Designing a nanobody against a Bacillota sensor domain

How can a binder grip a surface that mixes greasy side chains, charges of both signs and exposed backbone? That is the problem at this site on a ligand-binding sensor domain-containing protein from Bacillota. Nonpolar groups favor burial, while polar groups that give up water need new partners.

Target sequence: MTKVTVVKQPLEDLNKVKLVDIIDVKFLQTFQDNFAEAVGVASIAVDIEGKPVTNPSNFTIFCMTHTRESKVGNKRCMECDSKGGEESARTGKPAIYDCHAGLVDFAAPIILEGKQIGTMLGGQVLTSSPDEGKFRQIAQDIGVNPDEYMKSLSEIKQVPRKSVEAAAHVLYLVANTLSKM

Starting nanobody: QVQLQESGGGLVQAGGSLRLSCAASGRTFSNYAMGWFRQAPGKEREFVAAISSRGGRTYDADSVKGRFAISRDNAKNTVYLQMNSLKPEDTAVYYCAAGRFILYARDEELYPYWGQGTQVTVSS

A model of the two together, with the target as the first chain:
């Protein structure tokens, strides 16, 4: 009879466990790409500090070329992504919110043993007509040319709020499934 | 979906110069940040230089600062690495890579597309 020896590897420092340590990034990327294409939104997964873990799916020029190439803009994107996951973890529902750059995003946390270790994000859409003055101010705040920023905003999809809510719930269900693994 | 091919490597004497090229195929090269990495025998791959999708932002590793210059020509779908004042310690296989996040340019795991590499050998 073969003896089964259980090797205890205690997970004693959850603060050091990273999303990439426990989640198959290839699987996460595959889901994300198909989700983004099927729903027609942008999507990305980030760690607890909001740093990208996956490659972006369906990102717009507004976000990828302008906002995230600004040092101030990228820092604020990381903070929004992290806070979105924290809010969703707190409420037990997907978080739907305006990001710092004025687009509608949604977030769902990936949780290991009660501790958030990452966030799945989607969005980069509008649910109403943009306020030009607001977006021009954001461009100035993050050091991006306001005219170029406004021009890139024209490609942003306007979608019904209910479509965002449905997409957010799908993302939340998948994030919960990943959390139980 | 992006294929990368490096060229311009070879043997050069210390103090000399080389220009590496990386030709990209596939769509929308102008949407990618581009990086150069290198790997000497028995060492880990290391970051060399990176350039933003529109060319307005560049990063250099400290070991090559002032000697190497990255540039790109989006009309030709090509990124370049001009290497001057070459030293024997610059001997390595040089890899071109394409990614999305210029502000994380040093993180090789955030580059989904890689070339096969080109050898640069600097003799003393």
């Amino acid at each position: 009879m073969t003896k089964v020896t259980v090797v205890k590897q205690p997970l004693e420092d959850l603060n050091k466990v990273k999303l990439v340590d426990i989640i198959d990034v290839k699987f996460l990327q595959t889901f994300q790409d198909n989700f983004a294409e099927a729903v027609g939104v942008a999507s990305i997964a980030v760690d607890i500090e909001g740093k990208p873990v996956t490659n972006p799916s369906n990102f717009t020029i507004f976000c990828m070329t302008h906002t995230r190439e600004s040092k101030v803009g990228n820092k604020r994107c990381m903070e929004c992504d992290s806070k979105g996951g924290e809010e969703s973890a707190r409420t037990g529902k997907p978080a739907i919110y305006d990001c710092h750059a004025g687009l509608v995003d949604f977030a769902a946390p990936i949780i290991l043993e009660g501790k958030q270790i990452g966030t799945m994000l989607g969005g980069q859409v509008l649910t109403s007509s943009p306020d030009e003055g607001k977006f021009r101010q954001i461009a100035q705040d993050i050091g991006v040319n306001p005219d170029e920023y406004m021009k890139s905003l024209s490609e942003i999809k306007q979608v019904p709020r209910k479509s965002v809510e449905a997409a957010a719930h799908v993302l939340y269900l998948v994030a919960n499934t990943l959390s139980k693994m | 979906q992006v294929q990368l091919q490096e060229s311009g490597g070879g043997l050069v004497q210390a103090g000399g110069s080389l220009r590496l090229s990386c030709a990209a195929s596939g769509r929308t090269f102008s949407n990618y940040a581009m990086g150069w990495f290198r790997q000497a025998p028995g060492k880990e791959r290391e970051f060399v230089a990176a350039i933003s999708s529109r060319g307005g932002r560049t990063y250099d590793a400290d070991s090559v600062k002032g000697r190497f210059a990255i540039s790109r020509d989006n009309a030709k779908n090509t990124v370049y690495l001009q290497m001057n004042s070459l030293k024997p310690e610059d001997t390595a296989v040089y890899y071109c890579a394409a990614g999305r996040f210029i502000l994380y340019a040093r993180d090789e795991e955030l580059y989904p597309y890689w070339g096969q590499g080109t050898q640069v050998t600097v003799s003393s």

Numbering runs sequentially along each chain. The site spans the target's loop from K51 to P56 and a mostly helical stretch from I61 to M78, and the nanobody meets it chiefly with its CDR2 and CDR3 loops. Nothing here is measured: structures and outcomes alike are computed predictions. Each trial makes a mutation in the best nanobody so far, called the parent, and is compared with it.

1. Problem: Does L110Y leave predicted binding unchanged? Solution: No, it goes down. The binder's L110, in CDR3, only grazes the target's K51, P52 and N55. Tyrosine offers a broader surface and a hydroxyl, but the variant has no reliable modelled pose, so its contacts cannot explain the loss. The starting design remains the parent.

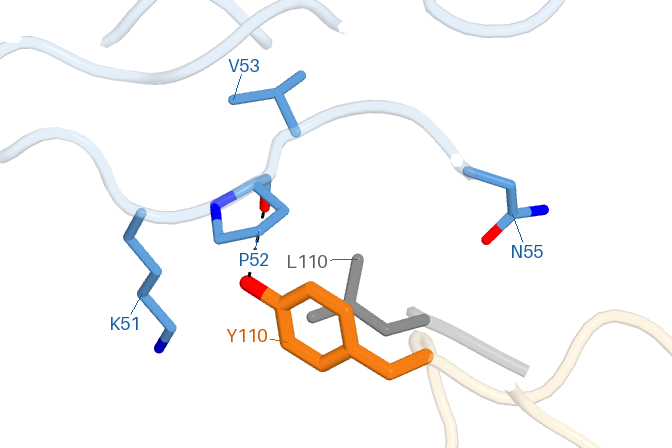
L110Y beside the target's K51, P52, V53 and N55, with the old side chain in gray, the new one in orange and target residues in blue. Each close-up shows one of several predicted models, with close polar atoms joined by dashes; the discussion ignores those that don't recur across predictions.

2. Problem: Is this binder improved by P112R? Solution: It appears not; predicted binding worsens. The binder's P112, late in CDR3, rests against the target's N55, whereas the arginine variant cannot be placed with confidence. Proline restricts the backbone, so a long, flexible, charged replacement may loosen the loop as well as disturb that contact. P112 stays.

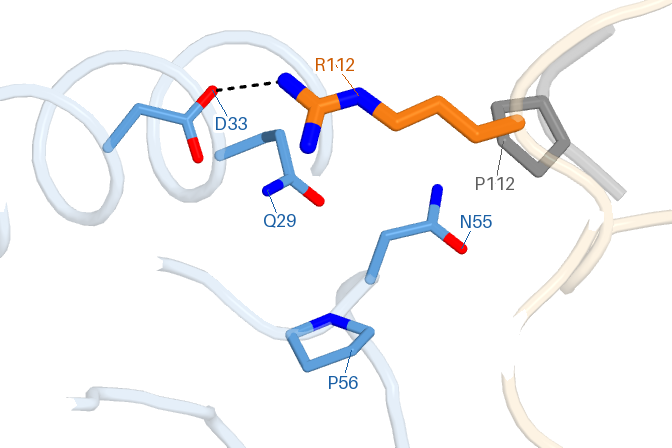
P112R with the target's Q29, D33, N55 and P56.

3. Problem: Does I102H improve complementarity with the target? Solution: No, predicted binding worsens sharply. In CDR3, the binder's I102 lies against the target's E69. Histidine might seem a natural partner for glutamate, yet no dependable pose emerges. Glutamate also has a nonpolar stem, which isoleucine may cover better than a polar ring does. I102 is kept.

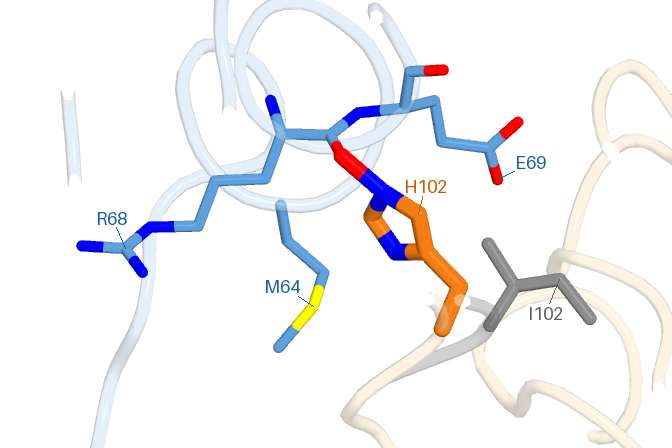
I102H near the target's M64, R68 and E69.

4. Problem: Is the Y104P variant predicted to be an improvement on the parent? Solution: No, it is a large step backward. The binder's Y104 spreads its ring from CDR3 across the target's K51, P52 and M78. With proline, the binder's placement becomes uncertain. Proline removes the aromatic surface and constrains the backbone, and either change could be responsible. Y104 remains.

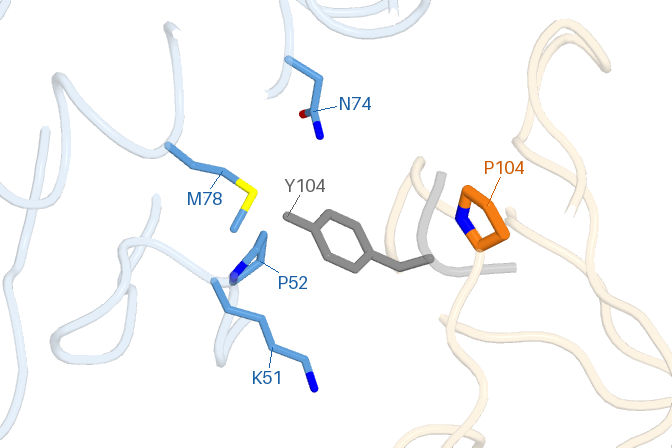
Y104P with the target's K51, P52, N74 and M78.

5. Problem: Does S52H leave predicted binding as it is? Solution: No, it drops steeply. The binder's S52, in CDR2, makes only glancing contact with the target's E69, and the histidine variant finds no convincing pose. So little contact is at stake that crowding is a plausible cause: a ring may not fit where serine does. The parent is unchanged.

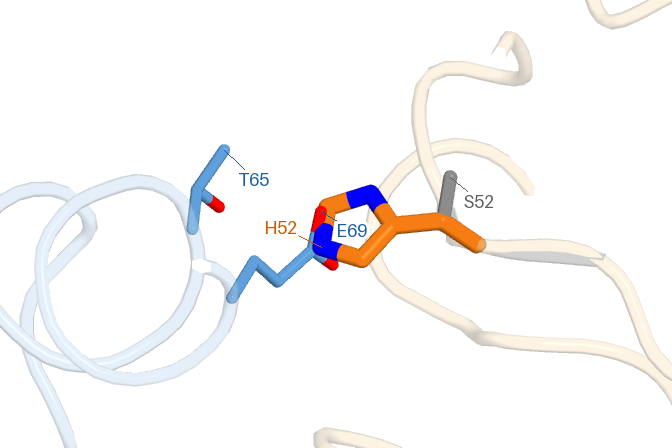
S52H, laid onto the parent's pose, near the target's T65 and E69.

6. Problem: Is the binder improved by E109H? Solution: It appears so; predicted binding rises. The binder's E109, in CDR3, has no consistent contact with the target, while histidine brushes the target's P52, V53 and N55. Such light contacts explain little alone, but removing a negative charge near backbone carbonyls may help. The E109H variant becomes the parent.

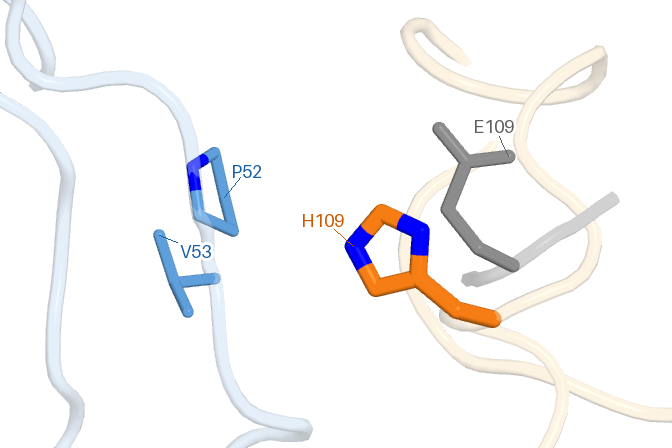
E109H next to the target's P52 and V53.

7. Problem: Does L110Y, now made alongside H109, improve complementarity at the interface? Solution: Yes, predicted binding improves. In this parent, the binder's L110 sits against the target's P52. Tyrosine covers K51 as well and hydrogen-bonds to the backbone of P52. The binder's H109 gains a hydrogen bond to the backbone of target V53, although binder D107 loses its salt bridge to target K51. The same mutation lowers predicted binding in trial 1, so its value evidently depends on position 109. Y110 is carried forward.

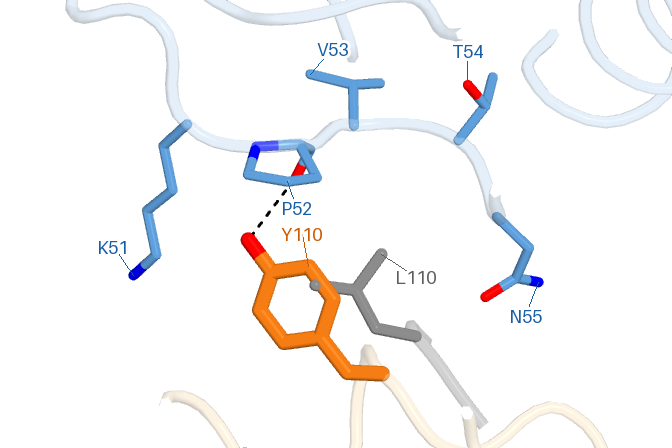
L110Y along the target's loop from K51 to N55.

8. Problem: Is the Y110W variant expected to improve on the parent? Solution: No, it falls far behind. The binder's Y110 combines packing against the target's K51 and P52 with a hydrogen bond to the P52 backbone. Tryptophan leaves the pose unresolved. It is bulkier and lacks the hydroxyl, which suggests that being aromatic is not enough here. Y110 stays.

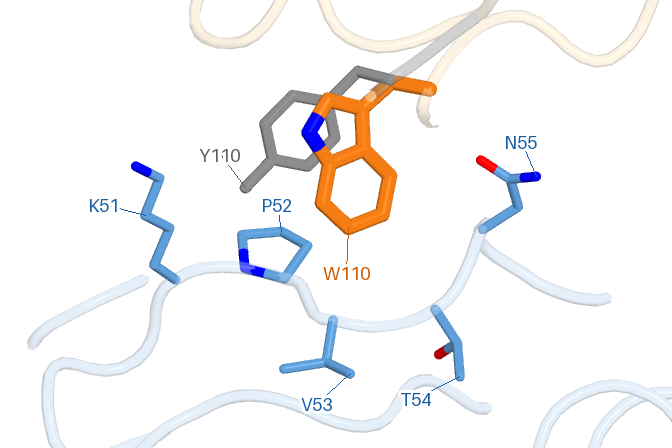
Y110W beside the target's K51, P52, V53, T54 and N55.

9. Problem: Does R54L leave predicted binding unchanged? Solution: No, it declines. In this parent, the binder's R54 in CDR2 only skims the target's I61 and T65. Leucine settles against T65, but the hydrogen bond from binder H109 to the backbone of target V53 disappears. The added packing may not make up for that loss or for the missing charge. R54 is retained.

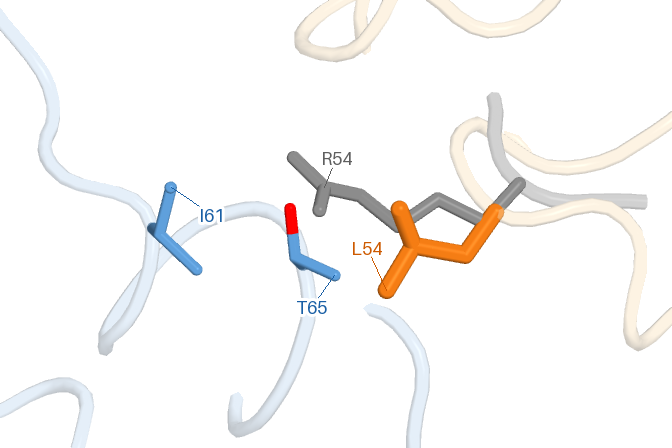
R54L near the target's I61 and T65.

10. Problem: Is this binder improved by L103H? Solution: It appears not; the prediction is about the same. The binder's L103, in CDR3, lies against the target's E69, K71 and N74. Histidine keeps the packing on K71 and N74 and hydrogen-bonds to the backbone of R68 and E69. Elsewhere, the backbone of binder S53 gains a hydrogen bond to target E69, but binder R57 loses its bond to the E69 backbone, and binder Y104 its bond to target N74. Gains and losses seem to cancel, and L103 stays.

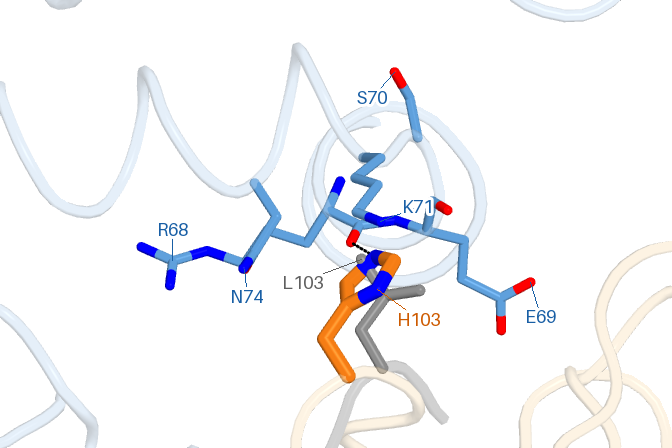
L103H among the target's R68, E69, S70, K71 and N74.

11. Problem: Does R100A give a better fit to the target? Solution: Yes, predicted binding improves. The binder's R100, in CDR3, presses on the target's P56 and M64, and alanine still reaches them. Binder N31 now meets target I61, and binder S53 gains packing on target T65 and a backbone hydrogen bond to E69, though binder F101 loses contact with target M64. Taking a large, charged group off this nonpolar patch probably lets CDR1 and CDR2 settle closer. A100 joins the parent.

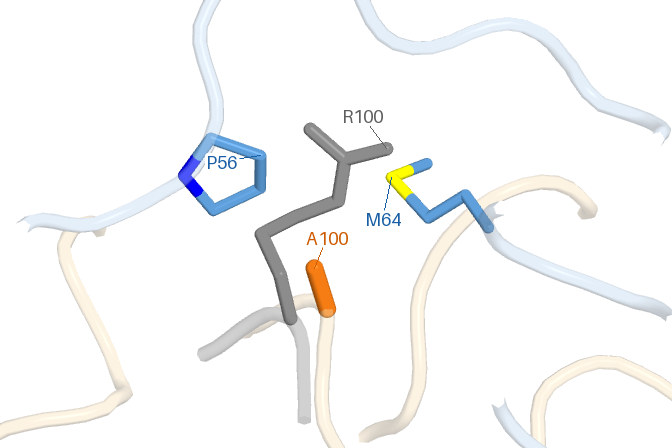
R100A against the target's P56 and M64.

12. Problem: Is the A100I variant predicted to be an improvement on the parent? Solution: No, it is a major step backward. Isoleucine touches the target's P56 and M64 just as alanine does. Binder N31 even gains contact with target M64, and binder F101 with target F59 and R68. These contacts do not explain the drop. Since alanine outperforms both arginine and isoleucine, the position seems to favor a small side chain. A100 is kept.

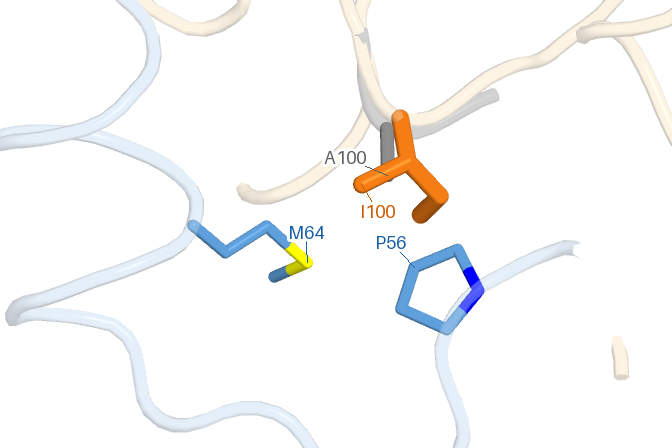
A100I with the target's P56 and M64.

13. Problem: Does H109E, restoring the original residue, leave predicted binding unchanged? Solution: No, it falls a long way. The binder's H109 now hydrogen-bonds to the backbone of target V53, while its own backbone bonds to target N55. With glutamate, no trustworthy pose remains. Histidine can donate a hydrogen bond to a backbone carbonyl and charged glutamate cannot, a likely reason that also agrees with trial 6. H109 stays.

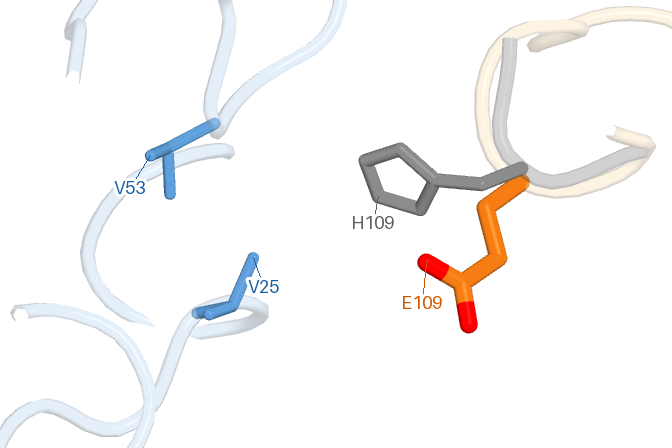
H109E near the target's V25 and V53.

14. Problem: Is the binder improved by S30G? Solution: It appears not; predicted binding hardly moves. The binder's S30, in CDR1, just brushes the target's T65, and glycine makes no lasting contact. This serine seems to lie at the rim of the interface, where its side chain adds little. The parent keeps S30.

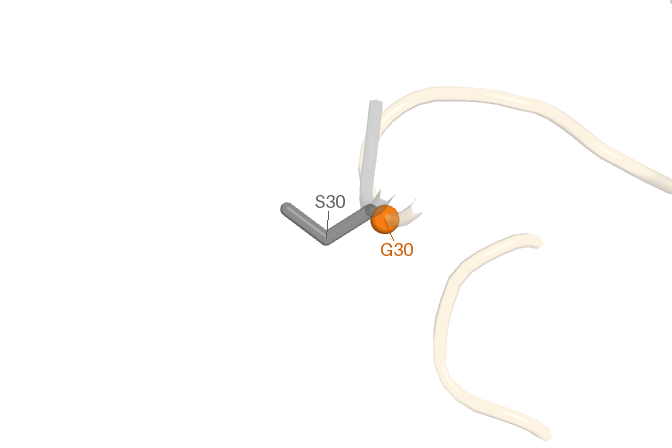
S30G, with no target residue close enough to be drawn.

15. Problem: Does S53Y improve complementarity with the target? Solution: No, predicted binding is much worse. The binder's S53, in CDR2, nestles against the target's T65 and hydrogen-bonds to E69 through its side chain and its backbone. The tyrosine variant cannot be positioned reliably. It still has a hydroxyl, but on the far end of a large ring that probably overshoots the glutamate. S53 remains.

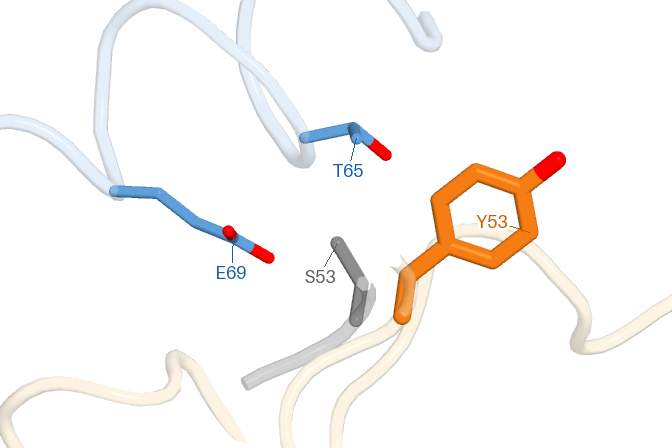
S53Y beside the target's T65 and E69.

16. Problem: Is the S53G variant expected to do better than the parent? Solution: No, it does far worse. Glycine keeps none of serine's steady contacts with the target's T65 and E69. Binder R57 also slips off target K71, and new packing of binder F101 on target R68 does not compensate. Smallness alone seems insufficient, perhaps because glycine offers no hydroxyl and leaves CDR2 more flexible. S53 is retained.

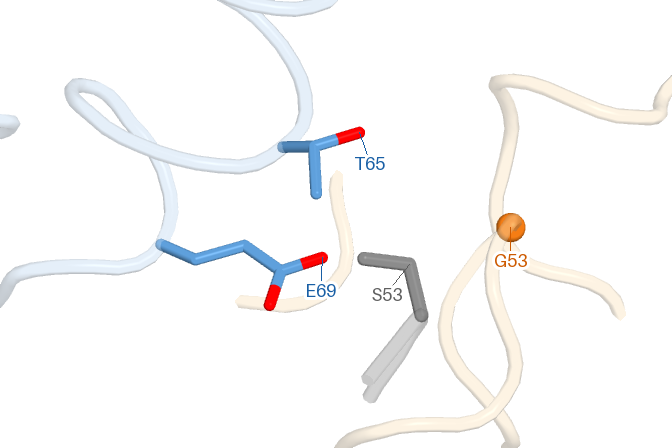
S53G with the target's T65 and E69.

17. Problem: Does S30A leave predicted binding unchanged? Solution: Yes, essentially unchanged. Alanine gives up the faint contact between the binder's S30 and the target's T65 and forms no steady one of its own. Together with the glycine result, this suggests that the hydroxyl here is dispensable. The parent carries on with S30.

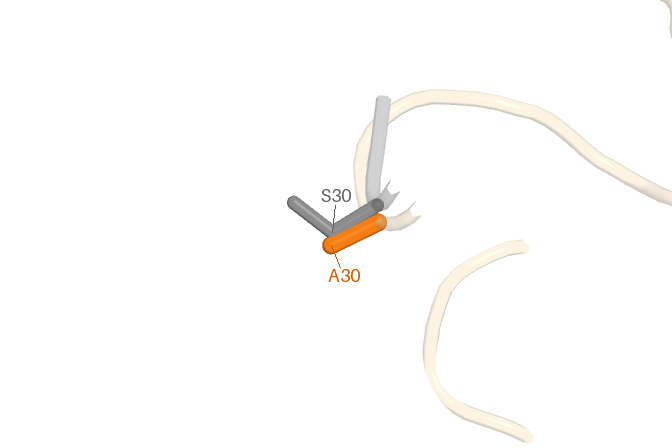
S30A, with no target residue near enough to appear.

18. Problem: Is this binder improved by S53V? Solution: It appears not; predicted binding worsens greatly. Valine preserves the packing on the target's T65 and the backbone hydrogen bond to E69, but loses the side-chain bond to E69. Binder F101 gains contact with target F59 and R68. Binder R57 leaves target K71, shedding both packing and a like-charge encounter, and binder H109 loses its bond to the backbone of target V53. Taken with tyrosine and glycine, valine suggests that this position needs a hydroxyl on a short side chain. S53 stays.

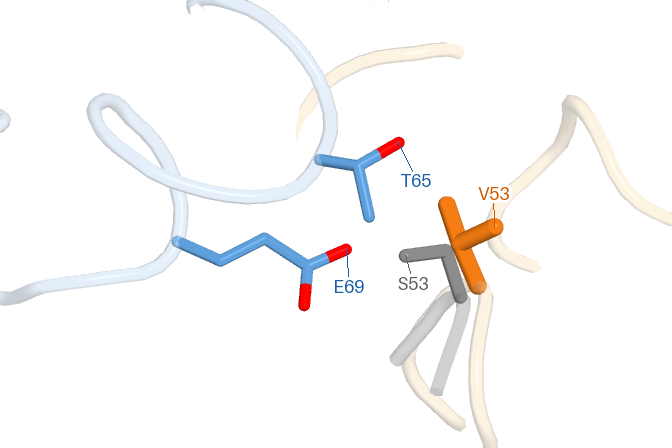
S53V against the target's T65 and E69.

The best design overall comes from trial 11 and carries R100A, E109H and L110Y. It is predicted to bind far better than the starting nanobody, although confidence in its modelled interface is only moderate.

Final nanobody: QVQLQESGGGLVQAGGSLRLSCAASGRTFSNYAMGWFRQAPGKEREFVAAISSRGGRTYDADSVKGRFAISRDNAKNTVYLQMNSLKPEDTAVYYCAAGAFILYARDEHYYPYWGQGTQVTVSS

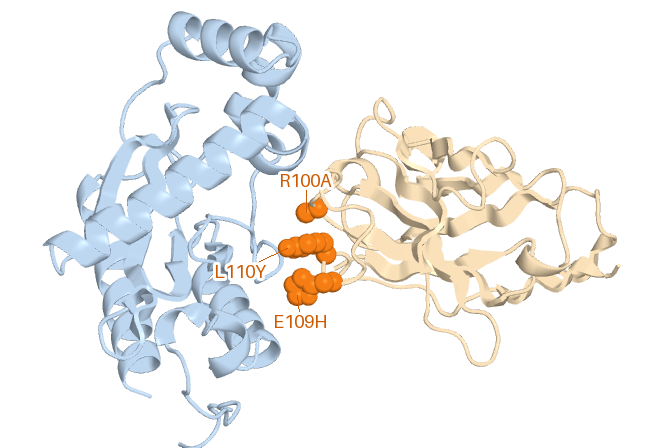
The whole final complex, with the target in pale blue, the binder in pale orange and side chains that differ from the start as orange spheres.

What does this target want from a binder? Along the target's K51 to N55 loop, the predictions favor side chains that pack while hydrogen-bonding to exposed backbone: binder H109 at target V53, and binder Y110 at target P52, with the tyrosine helping only once the histidine is present. Binder Y104 adds an aromatic face over the same loop, and binder P112 rests on target N55. Over the target's P56 and M64, they favor a small alanine at binder position 100. Its neighbor F101 covers the target's I44, P52 and P56, though no trial tests it.

At the target's T65 and E69, the predictions favor the short hydroxyl of binder S53, supported by a small S52 and a nonpolar I102. They also prefer arginine to leucine at binder position 54, where R54 hydrogen-bonds to target H66 in the final model. Binder position 30 tolerates glycine or alanine, and 103 accepts histidine, without gain.

The predictions argue against bulk at binder positions 52, 53 and 100, against losing the hydroxyl at 53, and against histidine at 102, proline at 104, glutamate at 109, tryptophan at 110 and arginine at 112. Above all, they favor side chains that fit their space and supply the matching polar group over those that merely add contact.